# Shaping a nanobody against ClpS

The target was the Clp protease adaptor ClpS from the Bacteroidota/Chlorobiota group.

Target sequence: MTQANKPASTEETLELEDVETSASEPWRVILYNDEDHTFEEVIAQLIKAIQCTREKASQLTFEVHHHGSAVVYEGEFDKALRVKAILEEIDLITEIKG

Starting nanobody, numbered sequentially along the chain: EVQLVESGGGLVQPGGSLRLSCAASGFTFGIGTVIGWVRRAPGKGEELVAYFFEAEGFTWYADSVKGRFTISADISKNTAYLQMNSLRVEDTAVYYCARAEDVTLGSLTFEYWGQGTLVTVSS

The predicted pose of the binder on its target:
């Protein structure tokens, strides 16, 4: 029953009932704003966490600044956990949502 | 002493273009420094129009100007620019160049301001 974590492989493209679809929704790591970190700190940590370009990290950082939060990773749960852990090494505020 | 001096304002017809310049002295563009353009229309509050994170080459634009305005910088001249195209009457405002130096993820405060340059868009 717990196939949420398991290979709910069957419908990657079968787009069935996606509204409730639980089985293969990507996991999201959300970064929230705070007043404790400089842009440079956040950009560097994003590059470390998601191995993105500096331009993408800057874009995400500015999105967090302007909107209060941003989705910085979408994908597999195991990687979402690693991304969250790396971001939290410097006490950034993050959340994983399925 | 830190100074920002704007130039390039003037009268232009709707649909026209202007390029504003912001010459900086007393500091050099560097990592962590954000240069922005803020405008104040008659009888209105301030609106952040665009900013440029110099070290990263990253730009941001307000929805009201996105696609029409372009911010850029020439680091060798320590000068930032705002290219304004497809100007509309509602773009009429005094445009200020400003520098934010200590920015955080949750706040952006402009610490140094120029004197402003007037842009008037009218037929």
């Amino acid at each position: 029953m717990t196939q949420a974590n398991k290979p709910a492989s069957t419908e990657e493209t079968l787009e069935l009932e996606d509204v409730e679809t639980s089985a293969s929704e990507p996991w999201r790591v959300i970064l929230y704003n705070d007043e404790d970190h400089t842009f440079e700190e956040v950009i560097a940590q994003l590059i470390k966490a998601i191995q993105c370009t500096r331009e993408k990290a800057s874009q995400l950082t500015f999105e967090v600044h302007h909107h209060g939060s941003a989705v910085v990773y979408e994908g597999e749960f195991d990687k979402a956990l690693r991304v969250k852990a790396i971001l939290e090494e410097i006490d950034l505020i993050t959340e994983i949502k399925g | 002493e830190v100074q920002l001096v704007e130039s390039g304002g003037g009268l232009v017809q709707p649909g026209g273009s202007l390029r504003l310049s912001c010459a900086a002295s007393g500091f050099t563009f560097g990592i962590g420094t954000v240069i922005g353009w803020v405008r104040r229309a008659p009888g209105k509050g301030e609106e952040l129009v665009a900013y440029f994170f110099e070290a990263e080459g990253f730009t941001w634009y307000a929805d009201s100007v996105k696609g029409r305005f372009t911010i850029s910088a020439d680091i060798s001249k320590n000068t930032a620019y705002l290219q304004m195209n497809s100007l509309r009457v509602e773009d009429t405002a005094v445009y200020y160049c400003a520098r934010a130096e200590d920015v955080t993820l949750g706040s952006l405060t402009f610490e140094y301001w120029g004197q402003g340059t007037l842009v008037t868009v009218s037929s």

All structures and binding effects described here were computed, and none was measured.

## The three binding loops

Step 1 made L105P in the binder's CDR3, where Leu105 had no assignable contacts because the starting design could not be placed reliably. With this change, the complex was predicted to form less readily. The variant was also unplaced, leaving no structural explanation, and the starting design remained the incumbent, or best so far.

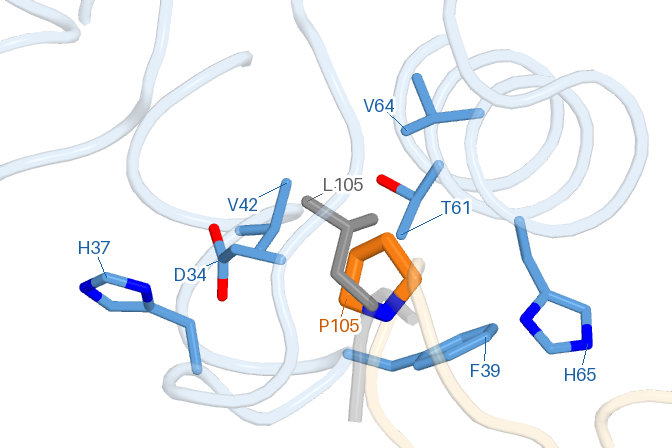
L105P is shown near target Phe39, Val42 and His65, with the old side chain gray, the new one orange and target residues blue. Each close-up shows one of several predicted models, with close polar atoms joined by dashes; the text follows the consensus of the predictions, so the two can differ.

Step 2 applied V34F+F58L+L105P, one change per loop, to the same unplaced design. This time predicted binding improved, and the variant became the incumbent. In a now well-defined complex, binder Phe34 met target Phe39, Leu58 lay against target Ser58, Gln59 and Phe62, and Pro105 against target Phe39, Val42 and His65. Covering hydrophobic helix surface probably helped. Since L105P alone had lost ground, the gain apparently required at least one of its companions.

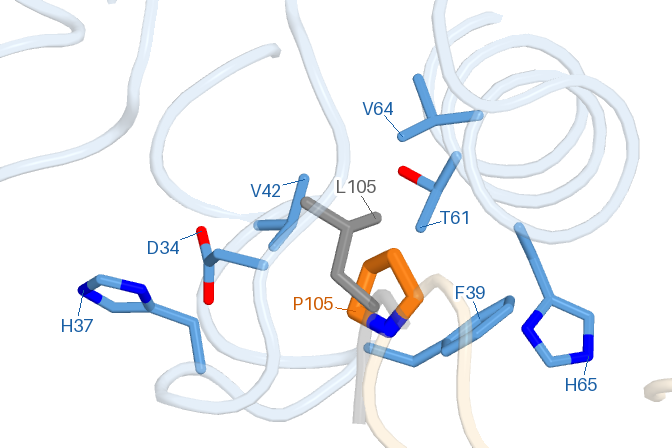
L105P is shown with target His37, Phe39, Val42 and His65.

## The target's charged patches

Step 3 made E54H in CDR2, where binder Glu54 formed a salt bridge with target Arg54 despite lying near the like-charged target Glu40. In the calculations, the change appeared to compromise binding severely. No dependable arrangement remained, plausibly because a mostly neutral histidine could not replace the carboxylate.

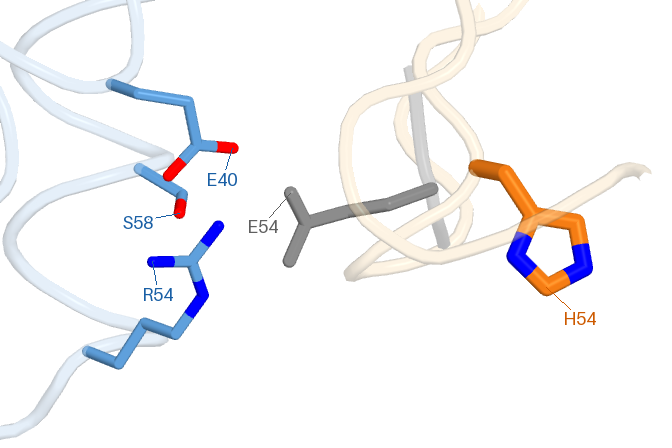
E54H is shown with target Glu40, Arg54 and Ser58.

Step 4 made G32Q in CDR1, where Gly32 grazed target Glu40 and Arg54. With glutamine there, the complex was expected to form less readily. Its geometry became uncertain, suggesting that this position needed glycine's small size or backbone freedom.

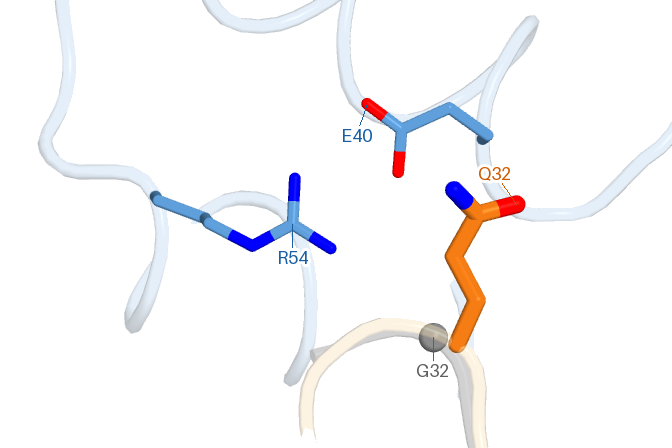
G32Q is shown with target Glu40 and Arg54.

Step 5 made T104I in CDR3. Thr104 rested on target Glu35 and His37, and its backbone hydrogen-bonded to target His65. Here modelled binding became much better, and the change was carried forward. Ile104 kept both loop contacts without that hydrogen bond, while binder Pro105 gained target Thr38. The larger, nonpolar side chain may have fitted better against the histidine ring and the glutamate's carbon stem.

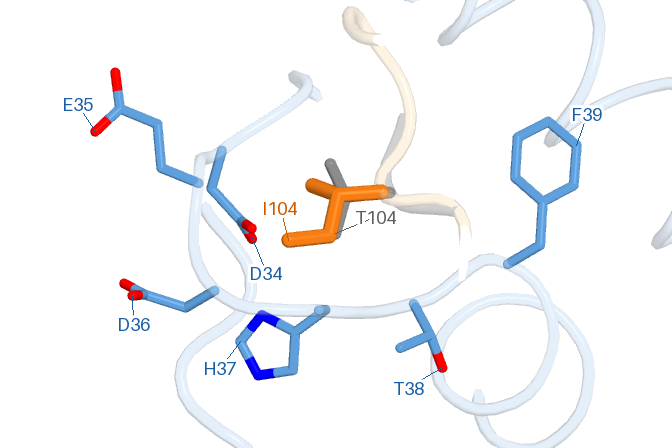
T104I is shown beside the target stretch from Asp34 to Phe39.

Step 6 made E54Q. In the incumbent, binder Glu54 sat near target Glu40, paired with target Arg54 and hydrogen-bonded to target Ser58. According to the predictions, the change weakened binding. Gln54 held no lasting contact. Because glutamine preserves glutamate's shape, this result and E54H together pointed to the negative charge as the useful feature.

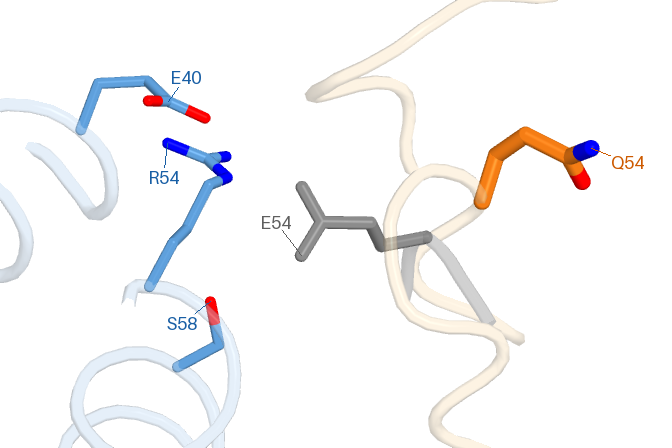
E54Q is shown with target Glu40, Arg54 and Ser58.

## CDR3 and the interface rim

Step 7 combined I31W+G32Y+V103I+P105Y. Binder Ile31 brushed target Arg54, and Gly32 brushed target Glu40 and Arg54. Val103 met target Phe39 through packing and a hydrogen bond between backbones, while Pro105 touched target Thr38, Phe39 and His65. So altered, the binder was predicted to form its complex far less readily. It had no reliable placement, perhaps because the larger side chains crowded the interface, though none could be singled out.

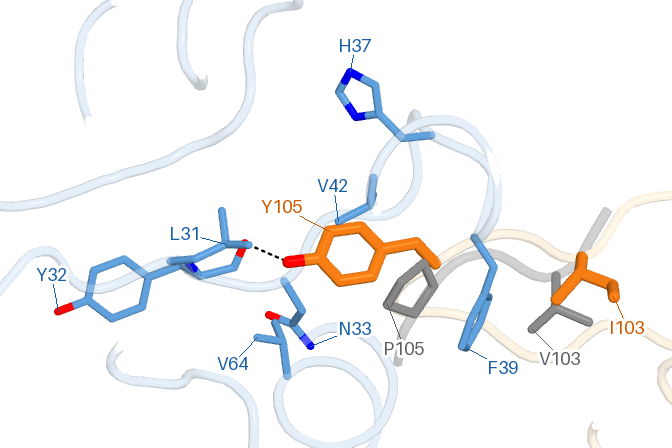
P105Y and V103I are shown with target Asn33, His37, Phe39 and Val42.

Step 8 made T59S in CDR2, where Thr59 only skimmed target Phe62. In this case predicted binding stayed about where it was, and the incumbent was retained. Ser59 made the same glancing contact, so threonine's methyl group probably contributed little.

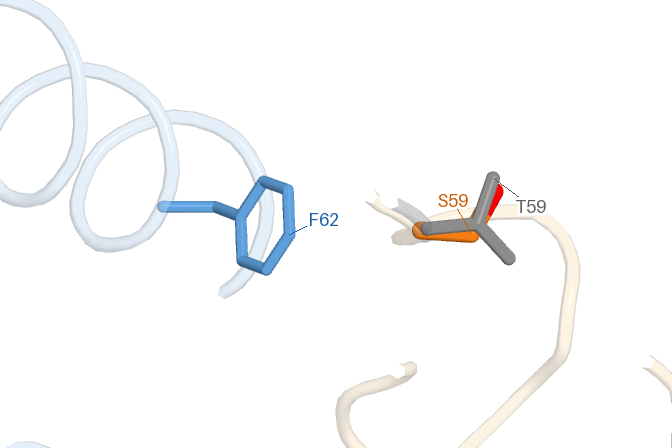
T59S is shown with target Phe62.

Step 9 combined I104K+P105I+S107K. Binder Ile104 lay on target Glu35 and His37, Pro105 on target Thr38, Phe39 and His65, and Ser107 just reached target His65. As computed, the changes appeared to impair binding. Yet Lys104 spanned target Glu35 through Thr38, and Lys107 met target Glu35. Ile105 touched target Asn33, Asp34, Phe39 and Val42, and its backbone hydrogen-bonded to those of target Glu35 and His37. These richer contacts did not explain the decline, although losing proline's rigidity might have contributed.

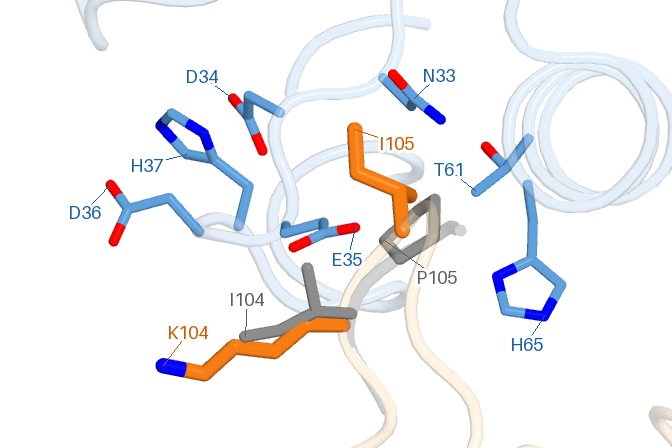
P105I and I104K are shown with target Asn33 through His37, Thr61 and His65.

Step 10 tried I31R+I104R+P105I+S107K, replacing the same CDR3 residues along with Ile31, which grazed target Arg54. The resulting complex was again expected to form less readily. Ile105 and Lys107 repeated their contacts, Ile105 adding target Val64. Arg104 spanned the same loop, with hydrogen bonds to the target's Asp36 backbone and His65. Binder Arg31 lay against target Arg54, where repulsion was possible. Both steps suggested that positive charge facing the acidic loop was no guarantee of improvement.

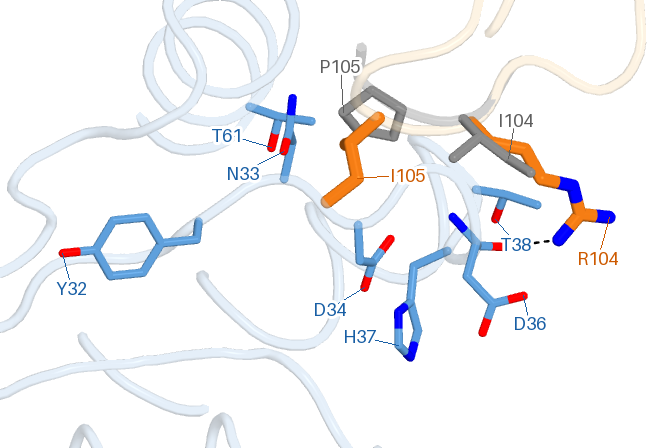
P105I and I104R are shown with target Asn33, Asp34, Asp36, His37 and Thr38.

Step 11 combined I31Q+Y51R+I104N. Binder Ile31 bordered target Arg54, and Ile104 covered target Glu35 and His37. Tyr51, in CDR2, leaned on target Phe62 and His66 and hydrogen-bonded to His65 and His66. For this combination, modelled binding became much worse. No trustworthy complex emerged, possibly because polar replacements sacrificed aromatic and aliphatic packing together.

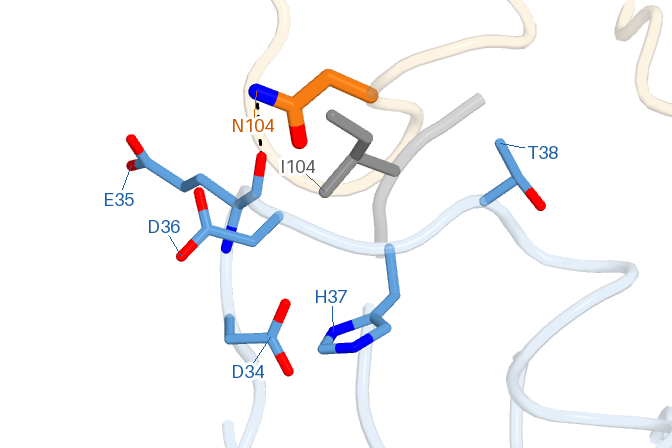
I104N is shown beside target Asp34 through Thr38.

## The loop flanks and the CDR2 face

Step 12 combined I31P+A55V+E101R+E111D. Binder Ile31 lightly touched target Arg54, while Ala55 in CDR2 and Glu101 and Glu111 in CDR3 had no persistent target partners. In the calculations, the set appeared to boost binding, and it became the incumbent. Pro31 skimmed target Glu40 and Arg54, and the backbone of binder Gly32 gained a hydrogen bond to target Glu40. The other replacements still held no lasting contacts. Proline may have steadied CDR1, but the credit belonged to the whole set.

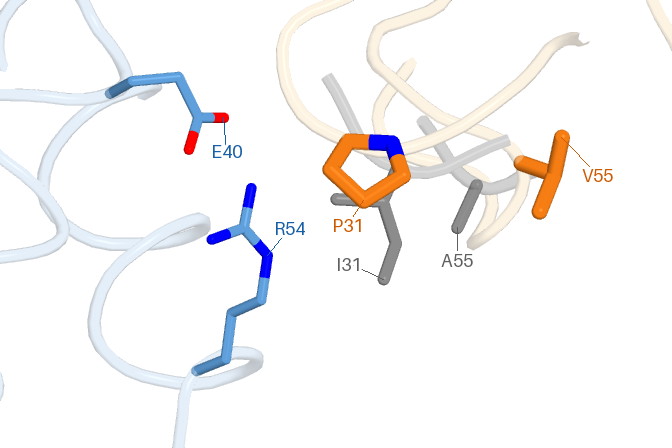
I31P and A55V are shown with target Glu40 and Arg54.

Step 13 combined F53L+I104L+L108F. Binder Phe53 nestled among target Phe39, Ile43 and Phe62, Ile104 met target Glu35 and His37, and Leu108 brushed target His65. With these changes, the complex was predicted to form far less readily. The binder could no longer be positioned with confidence. Every replacement was hydrophobic, which suggested that shape mattered too.

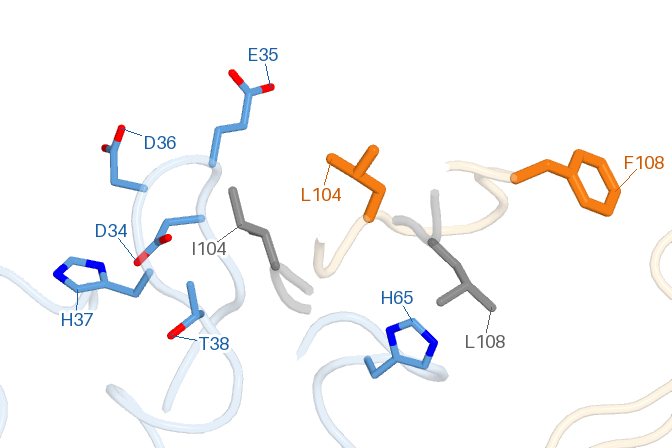
I104L and L108F are shown with target Asp34 through Thr38 and His65, the variant overlaid on the earlier design's pose.

Step 14 combined F53M+T59F+G106E. Binder Phe53 occupied that same hydrophobic patch, Thr59 skimmed target Phe62, and the Gly106 backbone hydrogen-bonded to target His65. Here predicted binding fell sharply. The arrangement was unresolved, leaving the lost ring, added bulk and an acid near the target's acidic loop as possible causes.

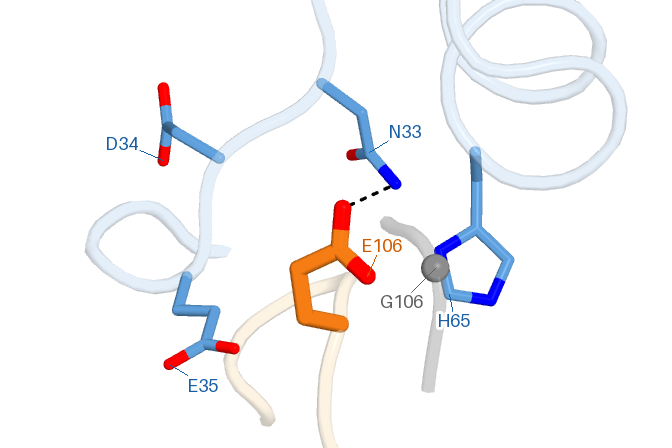
G106E is shown with target Asn33, Asp34, Glu35 and His65.

Step 15 combined P31K+Y51S+L58D+P105Y. Binder Pro31 bordered target Glu40 and Arg54, and Tyr51 engaged target Phe62, His65 and His66. Leu58 covered target Ser58, Gln59 and Phe62, and Pro105 met target Thr38, Phe39 and His65. As modelled, the changes appeared to damage binding badly. No credible placement survived, perhaps because CDR2 lost packing while both prolines were removed. As in step 7, the effect of P105Y was not isolated.

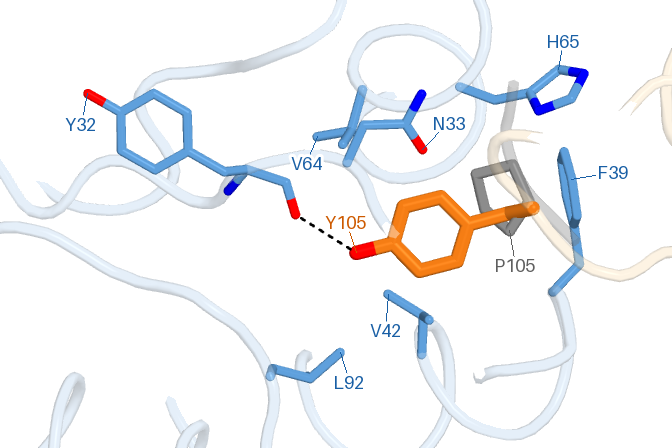
P105Y is shown with target Phe39, Val42, Val64 and His65.

Step 16 made Y51F+F53Y+L58I+T59E in CDR2. All four original residues reached target Phe62, with Tyr51 also hydrogen-bonding to target His65 and His66, and Phe53 touching target Phe39 and Ile43. After these changes, the complex was expected to form much less readily. Its structure was uncertain, but removing a bonding hydroxyl while adding polar groups beside hydrophobic surface offered a plausible reason.

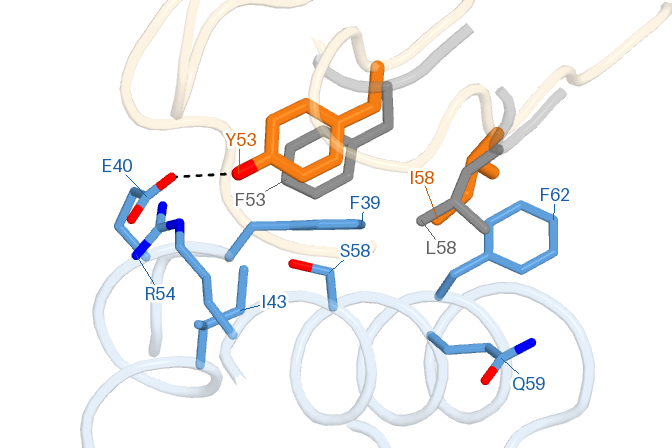
F53Y and L58I are shown with target Phe39, Ile43, Ser58, Gln59 and Phe62.

## The whole interface

The best design came from step 12 and carried I31P+V34F+A55V+F58L+E101R+T104I+L105P+E111D. Its predicted binding was far better than the starting design's, and its interface was modelled with confidence.

Final sequence: EVQLVESGGGLVQPGGSLRLSCAASGFTFGPGTFIGWVRRAPGKGEELVAYFFEVEGLTWYADSVKGRFTISADISKNTAYLQMNSLRVEDTAVYYCARARDVIPGSLTFDYWGQGTLVTVSS

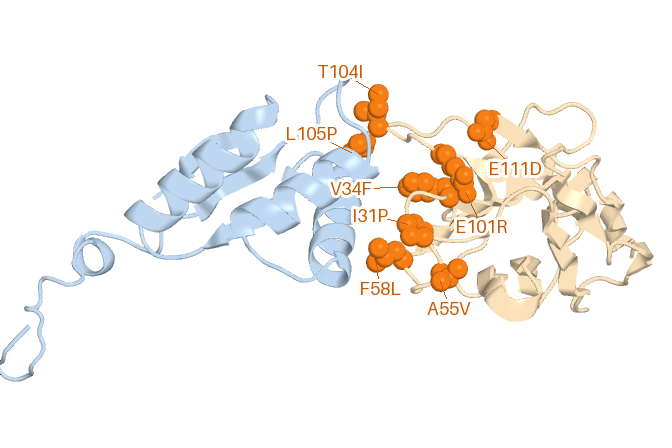
The final complex is shown with the target pale blue, the binder pale orange and side chains differing from the start as orange spheres.

The predictions favored closely fitted hydrophobic cover for the target's helices: binder Phe34, Phe53, Val103 and Pro105 around target Phe39, and Tyr51, Leu58 and Trp60 along target Phe62 and His66. Hydrogen bonds came from binder Tyr51 and the backbones of Gly32, Val103 and Gly106. Single changes gave the clearest preferences, namely isoleucine over threonine at binder position 104, a negative charge at 54 facing target Arg54, and glycine over glutamine at 32. Position 59 tolerated serine.

The predictions argued against neutralizing binder Glu54 or enlarging Gly32. On the weaker evidence of combined changes, they also disfavored replacing Tyr51, Phe53, Pro105 or Gly106, or trading the fit of Ile104 for positive charge against the target's acidic loop.